# Mutating a minibinder against a bacterial HEPN domain protein

The target is a bacterial HEPN domain protein.

Target sequence: MADIKLVKEWFQYASNDLIIAQHAINDVYPKLLEIACYHCQQSAEKSLKGYLFFKDIEPPKKHDLRLLNSLCLELDKAFEVIRPYCADLTGYGVLTRYPNELDVDEAITKSVLDKAKQVYDFCLMKVSIVEIEMAEKENE

Starting binder sequence: SAIDELVSQLTSIVESFGGDSEPLKALKEALEEEYRAYQSAGSPEEKREAVRSILRIAEEFIEALLQQ

Backbone model:
């Protein structure tokens, strides 16, 4: 297993993307909905890569969340739970050059943020379980 | 702690995935009970028992989510 401190840094960067996305929706006028969605995809990407890194797998230099989730699925079938979210998020990984190219509204963007939060929480939950299991074995 | 984080993460996941699911609501209640036992454990053995129970509940959460 990789150094847990370095793994937690991956998840901190993923959390920072969620923080930015939340502010872009709630605290910026006019609302930056397309930018929020981009950071939602970035958070999910970093969360999946952080899990792969934790499992001592070099994360590919790819933005495709379907690919990243499929690699996680090879290690643990439980990643099927987030497959629909990865599919829905992966398209937001490309910043548009033209206004309204993504055609998102506030409701869609809030749904995208919820999905990104779930990918983050799921990936970190899998890390936490292994971390606890290792601590329990060392204390036996 | 890793237990505090796990409980927080499972709670968030249930609130997003498990809206009206009675099995997930029951698992959330069981998780909260075991977390309270973890927090109030008077001995290292009681703490370890609560940790093992939390891990079993986490597996049950994942299995329930996969069945949806």
């Amino acid at each position: 297993m990789a150094d847990i401190k370095l793994v937690k840094e991956w998840f901190q960067y993923a959390s920072n993307d969620l923080i930015i996305a939340q502010h872009a929706i709630n605290d910026v006028y006019p609302k930056l909905l397309e930018i929020a969605c981009y950071h939602c995809q970035q958070s999910a990407e970093k969360s999946l890569k952080g899990y792969l890194f934790f499992k001592d797998i070099e994360p590919p230099k790819k933005h495709d969340l379907r690919l990243l989730n499929s690699l996680c699925l090879e290690l643990d079938k439980a990643f099927e739970v987030i497959r629909p979210y990865c599919a829905d998020l992966t398209g937001y990984g490309v910043l548009t050059r033209y206004p309204n190219e993504l055609d998102v509204d506030e409701a869609i963007t809030k749904s995208v943020l919820d999905k990104a939060k779930q990918v983050y929480d799921f990936c970190l939950m899998k890390v936490s379980i292994v971390e606890i299991e290792m601590a329990e074995k060392e204390n036996e | 702690s890793a237990i505090d984080e796990l409980v927080s993460q499972l709670t968030s996941i249930v609130e997003s995935f498990g809206g009206d699911s009675e099995p997930l609501k029951a698992l959330k209640e069981a998780l909260e009970e075991e977390y309270r036992a973890y927090q109030s454990a008077g001995s290292p053995e009681e703490k370890r028992e609560a940790v093992r129970s939390i891990l079993r509940i986490a597996e049950e959460f994942i299995e329930a989510l996969l069945q949806q």

All structures and outcomes here are computed predictions, and none has been tested by experiment.

## 1. L6→F

L6, on the binder's first helix, rests against the target's S128, I129 and I132. Replacing it with phenylalanine is computed to be unfavorable, so the starting design remains the parent sequence.

The ring keeps I129 and I132 and trades S128 for target M125. Binder A2 and L10 lose their packing, and binder E5 loses its salt bridge to target K8, which suggests that the bulky ring displaces its neighbors.

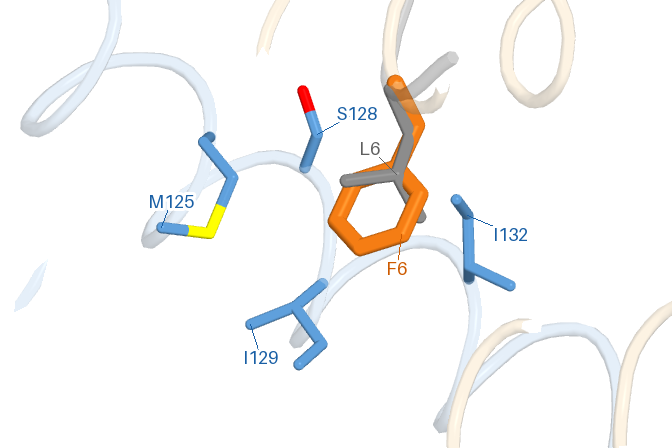
L6→F, with the old side chain in gray, the new one in orange, and target M125, S128, I129 and I132 in blue. Dashes in these pictures mark polar contacts in a single prediction; only those that persist from model to model count as bonds in the text.

## 2. E5→D and L55→Y

Binder E5 pairs with target K8 and lies near the like charge of E131, while L55, on the binder's third helix, touches target I132 and E133. Predicted affinity falls sharply, and the mutant is dropped.

It has no reliable placement on the target. A shorter acid might miss K8, or tyrosine might be too large, but the two effects cannot be separated.

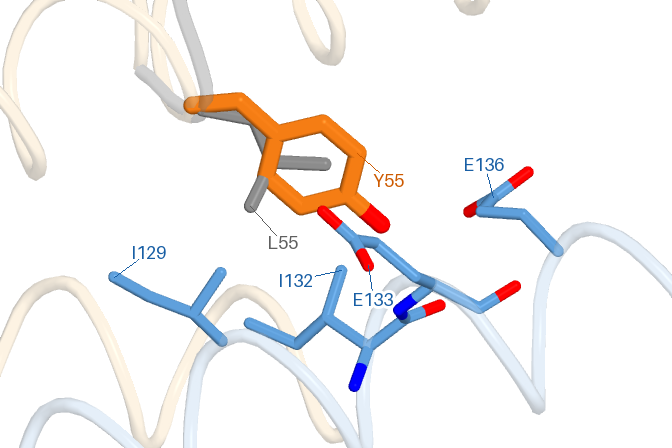
L55→Y beside target I129, I132, E133 and E136.

## 3. A2→G

Binder A2 lies against target I132. Removing its methyl group leaves predicted affinity about the same, and the parent sequence keeps alanine. Glycine only grazes I132, so the small alanine contact probably contributes little.

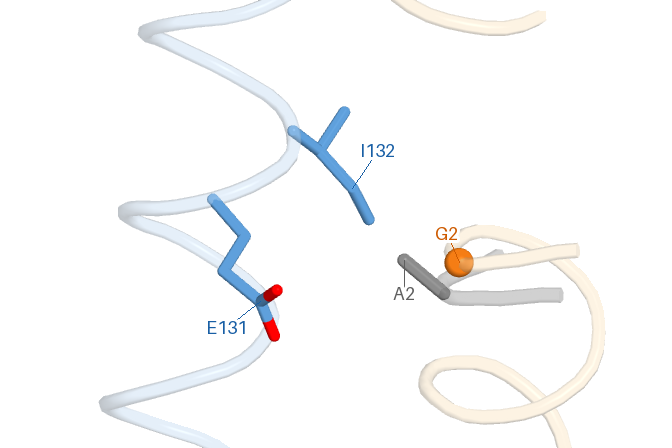
A2→G with target E131 and I132.

## 4. S16→T

Binder S16 touches target Q118 and forms a hydrogen bond with it. Threonine is computed to be neutral and is not adopted.

T16 contacts target D114 and Q118 without the hydrogen bond, while binder I13 loses target M125 and binder I62 loses target A78. The gains and losses may roughly cancel.

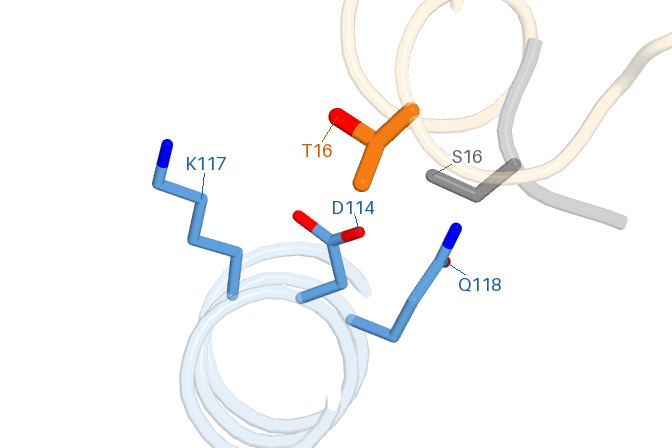
S16→T near target D114, K117 and Q118.

## 5. E5→S and L55→W

This mutant replaces binder E5, the salt bridge partner of target K8, and binder L55, which sits on target I132 and E133. The pair is computed to be strongly unfavorable and is discarded.

No dependable complex emerges. Serine cannot form a salt bridge and tryptophan needs far more room than leucine, so either could be responsible.

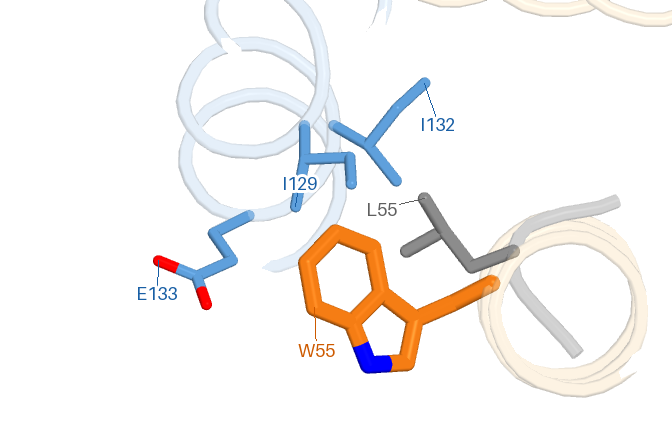
L55→W with target I129, I132 and E133.

## 6. A2→L

Binder A2, whose only partner is target I132, becomes leucine. Predicted affinity rises, and L2 enters the parent sequence.

Leucine reaches target E131 as well as I132, and binder S12 gains a hydrogen bond to target Q118. Since glycine and alanine perform alike here, the benefit likely needs a side chain long enough to cover more of the target helix.

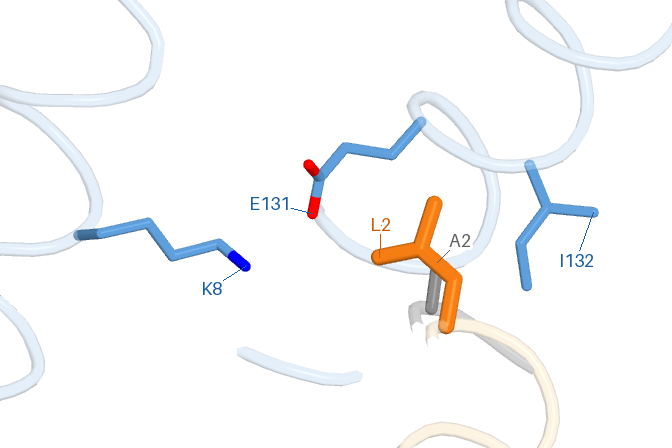
A2→L among target K8, E131 and I132.

## 7. F17→K

In the new parent sequence, binder F17 lies on target V81 and Y85. With lysine there, predicted affinity falls steeply, so phenylalanine stays.

The binder can no longer be placed with confidence. Exchanging a ring for a charge on a largely nonpolar patch may remove support that this particular parent sequence depends on.

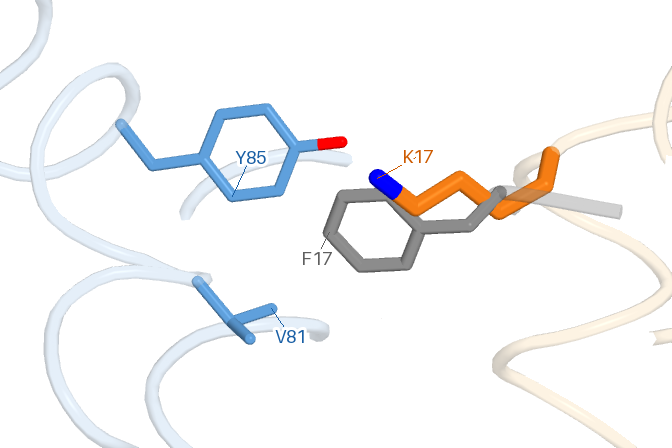
F17→K laid onto the earlier design's pose, with target V81 and Y85.

## 8. F17→M and L66→E

Binder F17 contacts target V81 and Y85, and L66, near the end of the binder's third helix, contacts target A78, E80 and V81. Together the mutations are computed to be highly unfavorable, and neither is kept.

The mutant's position on the target is uncertain. Glutamate would bring a negative charge onto nonpolar residues and close to E80, though losing the ring at position 17 could also matter.

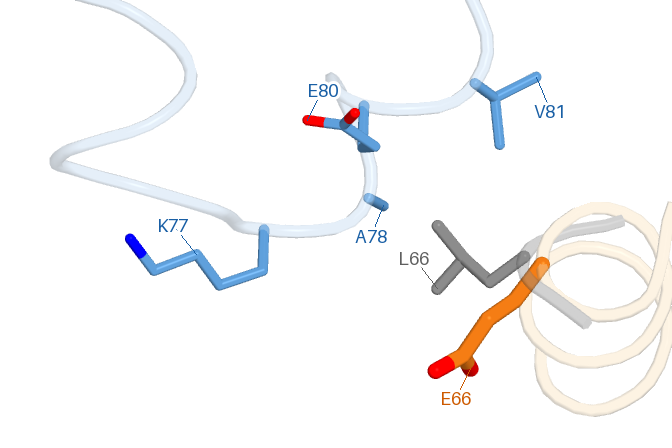
L66→E laid onto the earlier design's pose, with target K77, A78, E80 and V81.

## 9. I13→F and L66→A

Binder I13 nestles against target D121, F122 and M125, while binder L66 covers target A78, E80 and V81. Predicted affinity falls a long way, leaving the parent sequence unchanged.

F13 gains target V81 and Q118 but leaves M125, A66 scarcely reaches V81, and binder S12 loses its hydrogen bond to Q118. Poorer nonpolar packing at either mutated site could explain the loss.

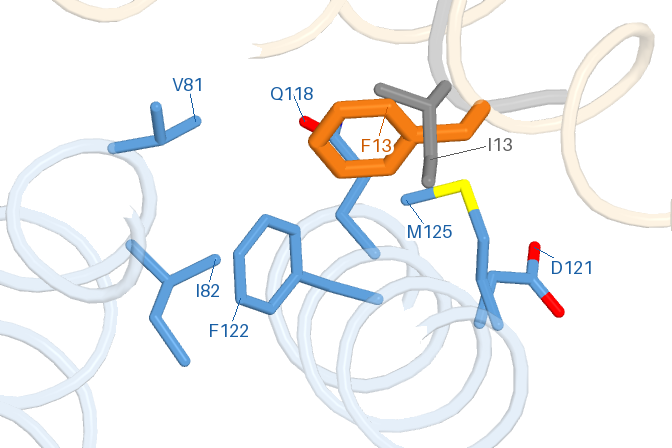
I13→F surrounded by target V81, I82, Q118, D121, F122 and M125.

## 10. L2→N and I62→Y

Binder L2 touches target E131 and I132, and I62, on the binder's third helix, spans target A78 and M125. This mutant is computed to be very unfavorable and is set aside.

There is no trustworthy structure to inspect. Asparagine may give up leucine's nonpolar contact, and tyrosine may crowd the space that isoleucine fills.

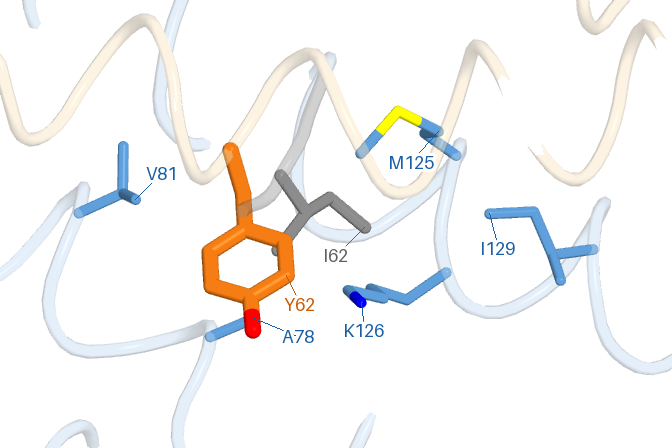
I62→Y with target A78, V81, M125, K126 and I129.

## 11. Q9→L and V51→T

Binder Q9 lies against target L124 and M125, with hydrogen bonds to the M125 backbone and to S128. V51, on the binder's third helix, touches target E136. The combination is computed to be favorable, and both mutations join L2 in the parent sequence.

L9 gives up the hydrogen bonds and packs against target D121, L124 and M125, while T51 still meets E136. Binder E5 now forms a hydrogen bond to S128, although it also approaches the like charge of target E131. Leucine plausibly suits the nonpolar L124 and M125, and threonine may suit an acidic neighbor, but neither mutation is tested alone.

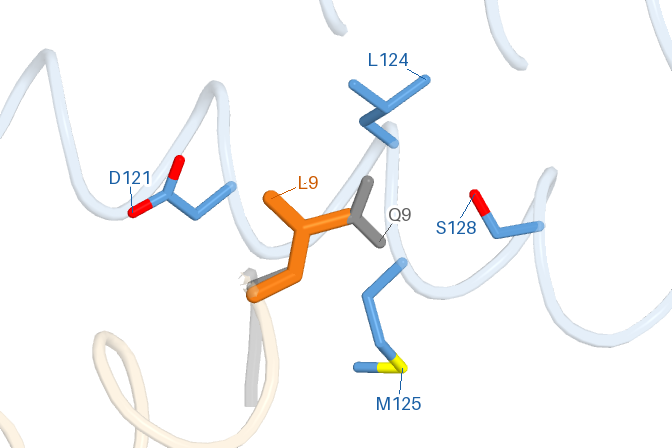
Q9→L against target D121, L124, M125 and S128.

## 12. L66→D

Binder L66 now rests on target A78 and V81. Predicted affinity falls heavily with aspartate, and leucine is retained.

D66 makes only glancing contact with target K77, E80 and V81. This single mutation shows that the position matters, probably because a short acid cannot cover the nonpolar patch and may be repelled by E80. The losses in the mutants carrying E66 or A66 also fit a need for nonpolar bulk.

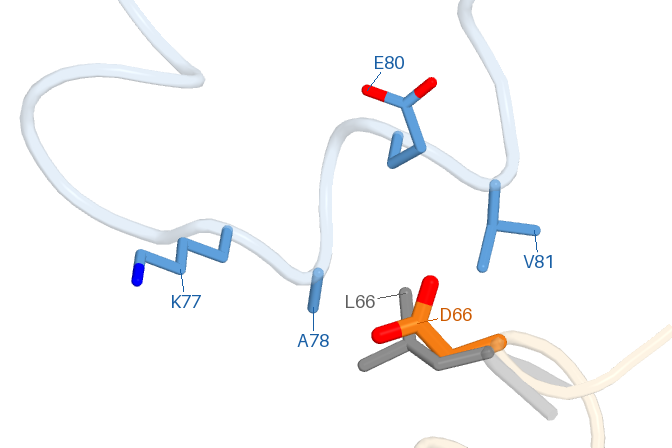
L66→D near target K77, A78, E80 and V81.

## 13. S12→A and F17→W

Binder S12 forms a hydrogen bond to target D121, and binder F17 touches target V81, Y85 and Q118. Predicted affinity holds roughly steady, so the parent sequence stands.

W17 adds target I82 and a hydrogen bond to Q118, which also bonds to the backbone of binder I13. However, A12 hardly meets D121, and binder E5 loses its bond to target S128. The added contacts may simply offset those lost.

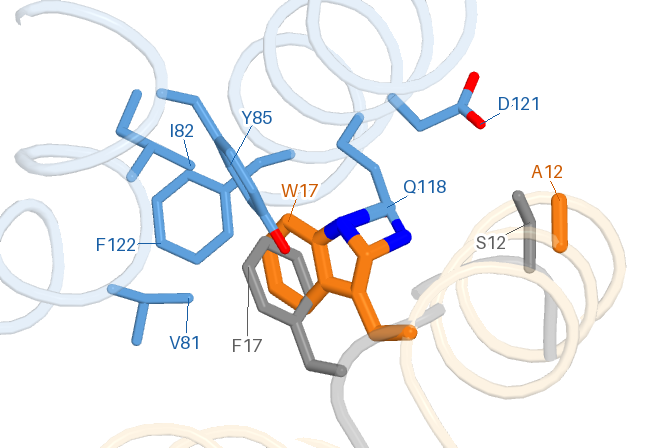
F17→W and S12→A with target V81, I82, Y85, Q118, D121 and F122.

## 14. F17→K

Lysine again replaces binder F17, which in this parent sequence contacts target V81, Y85 and Q118. The mutation is computed to be about neutral and is not carried forward.

K17 forms a hydrogen bond to Y85 in place of the ring's packing. Mutant 7 differs only in lacking L9 and T51, so that pair may steady the interface enough to make the ring dispensable. A mutation's effect can depend strongly on the surrounding sequence.

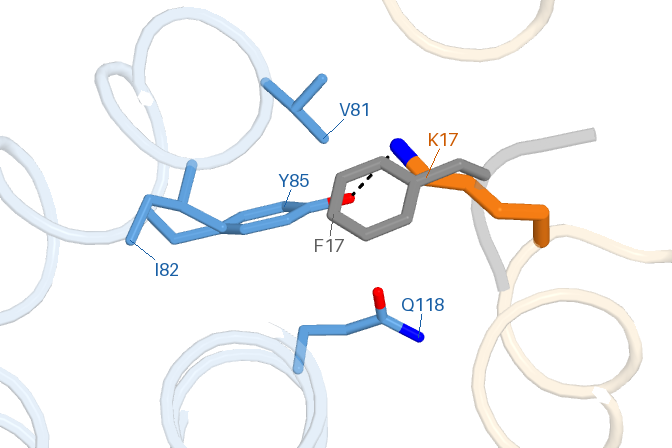
F17→K beside target V81, I82, Y85 and Q118.

## 15. S16→T and L55→A

Binder S16 touches target Q118, and binder L55 sits across target I129, I132 and E133. There is a large fall in predicted affinity, and both mutations are dropped.

T16 gains target Y85 and a hydrogen bond to Q118, whereas A55 only brushes I132. Binder R52 and L66 pick up target E136 and K77 respectively, and binder E5 loses its bond to target S128. Because S16→T alone is neutral in an earlier parent sequence, lost packing at position 55 is the likelier cause.

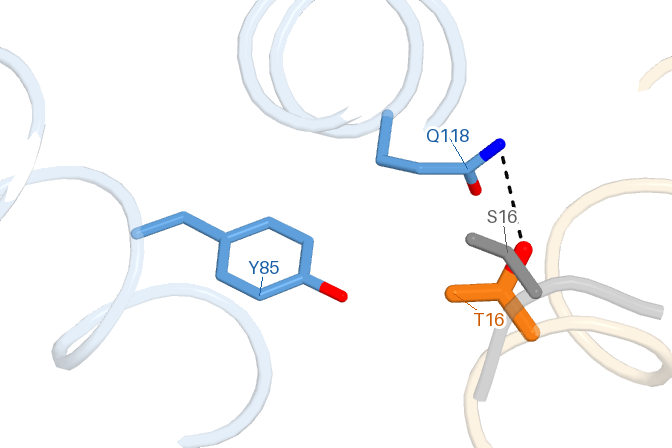
S16→T with target Y85 and Q118.

## 16. L2→F and L9→Q

Binder L2 covers target E131 and I132, while binder L9 covers target D121, L124 and M125. The mutant is computed to be unfavorable, so both leucines stay.

F2 extends to target I4 and S128, and Q9 recovers its hydrogen bonds to S128 and the M125 backbone. Binder E5 loses its own bond to S128 and is no longer close to E131. The result fits a preference for leucine at position 9, although the ring at position 2 could also be at fault.

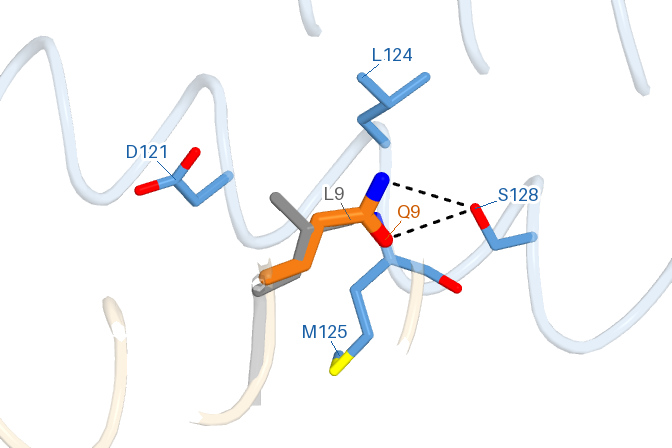
L9→Q against target D121, L124, M125 and S128.

## 17. L6→K and L55→I

Binder L6 and L55 both touch target I129 and I132, and L55 also reaches E133. Predicted affinity is essentially unchanged, and the mutant is not adopted.

I55 keeps leucine's partners, while K6 leaves I129, stays on I132 and forms a salt bridge with target E131. The binder shifts, so that its L2 and I3 lose their contacts, its V7 meets I132, and its L10 meets I129 and I132. The new charge pair and repacking probably compensate for what is lost.

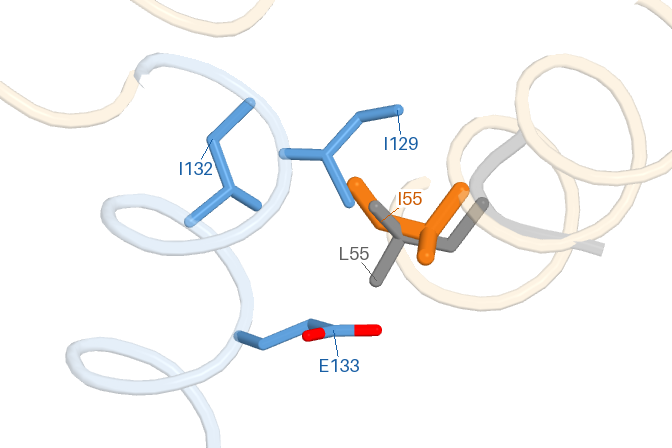
L55→I with target I129, I132 and E133.

## 18. S16→A

Binder S16 leans on target Q118, without a hydrogen bond in this parent sequence. Alanine makes no appreciable difference to predicted affinity, and serine stays. A16 touches Q118 too, so the hydroxyl appears unnecessary.

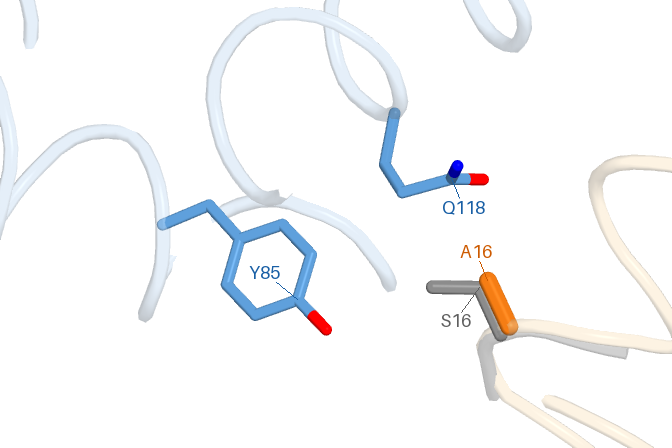
S16→A near target Y85 and Q118.

## 19. L6→E

Binder L6, lying on target I129 and I132, becomes glutamate. The change is computed to be strongly unfavorable and is rejected.

No convincing bound arrangement is found. Lysine is tolerated here alongside I55, so the sign of the charge may matter: glutamate would lose leucine's packing and be repelled by target E131, with which lysine can pair.

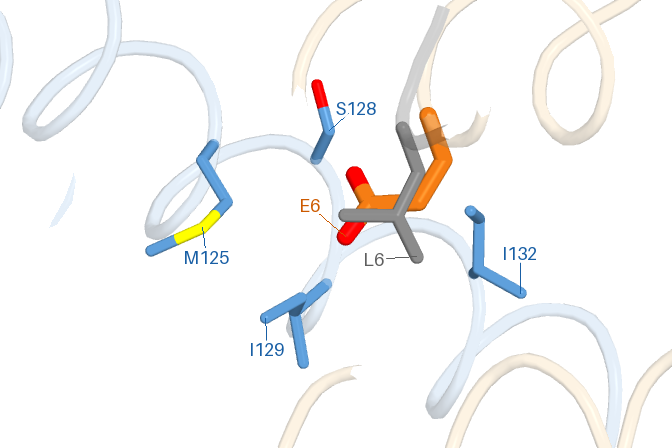
L6→E among target M125, S128, I129 and I132.

## Final design and what the predictions favor

The best design is mutant 11, which carries A2→L, Q9→L and V51→T. Its predicted affinity is higher than that of the starting binder, and its interface is modelled with confidence.

Final binder sequence: SLIDELVSLLTSIVESFGGDSEPLKALKEALEEEYRAYQSAGSPEEKREATRSILRIAEEFIEALLQQ

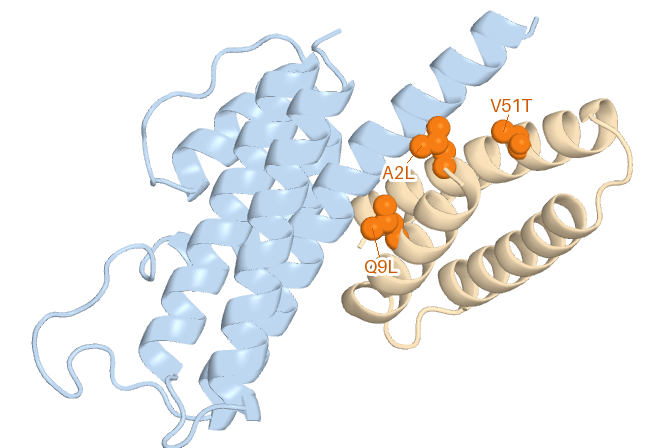
The final complex, with the target in pale blue, the binder in pale orange, and side chains that differ from the start as orange spheres.

The predictions favor a mostly aliphatic face built from the binder's first and third helices. On the first, L2, I3, L6, L9, L10 and I13 cover the target's L124, M125, I129 and I132. On the third, position 55 suits leucine, or possibly isoleucine, against target I129 and I132, while I62 and L66 provide nonpolar cover around target A78 and V81. Among the polar contacts, binder E5 pairs with target K8 and S128, and binder S12 with target D121, though neither binder residue is tested alone.

Binder position 16 accepts serine, threonine or alanine. An aromatic ring is the safer choice at 17, where lysine is tolerated only with L9 and T51 present.

The predictions disfavor acids at binder positions 6 and 66, near target E131 and E80, and phenylalanine at 6. Rings at 13, 55 or 62 and alanine at 55 or 66 are also suspect, although that evidence comes only from double mutants.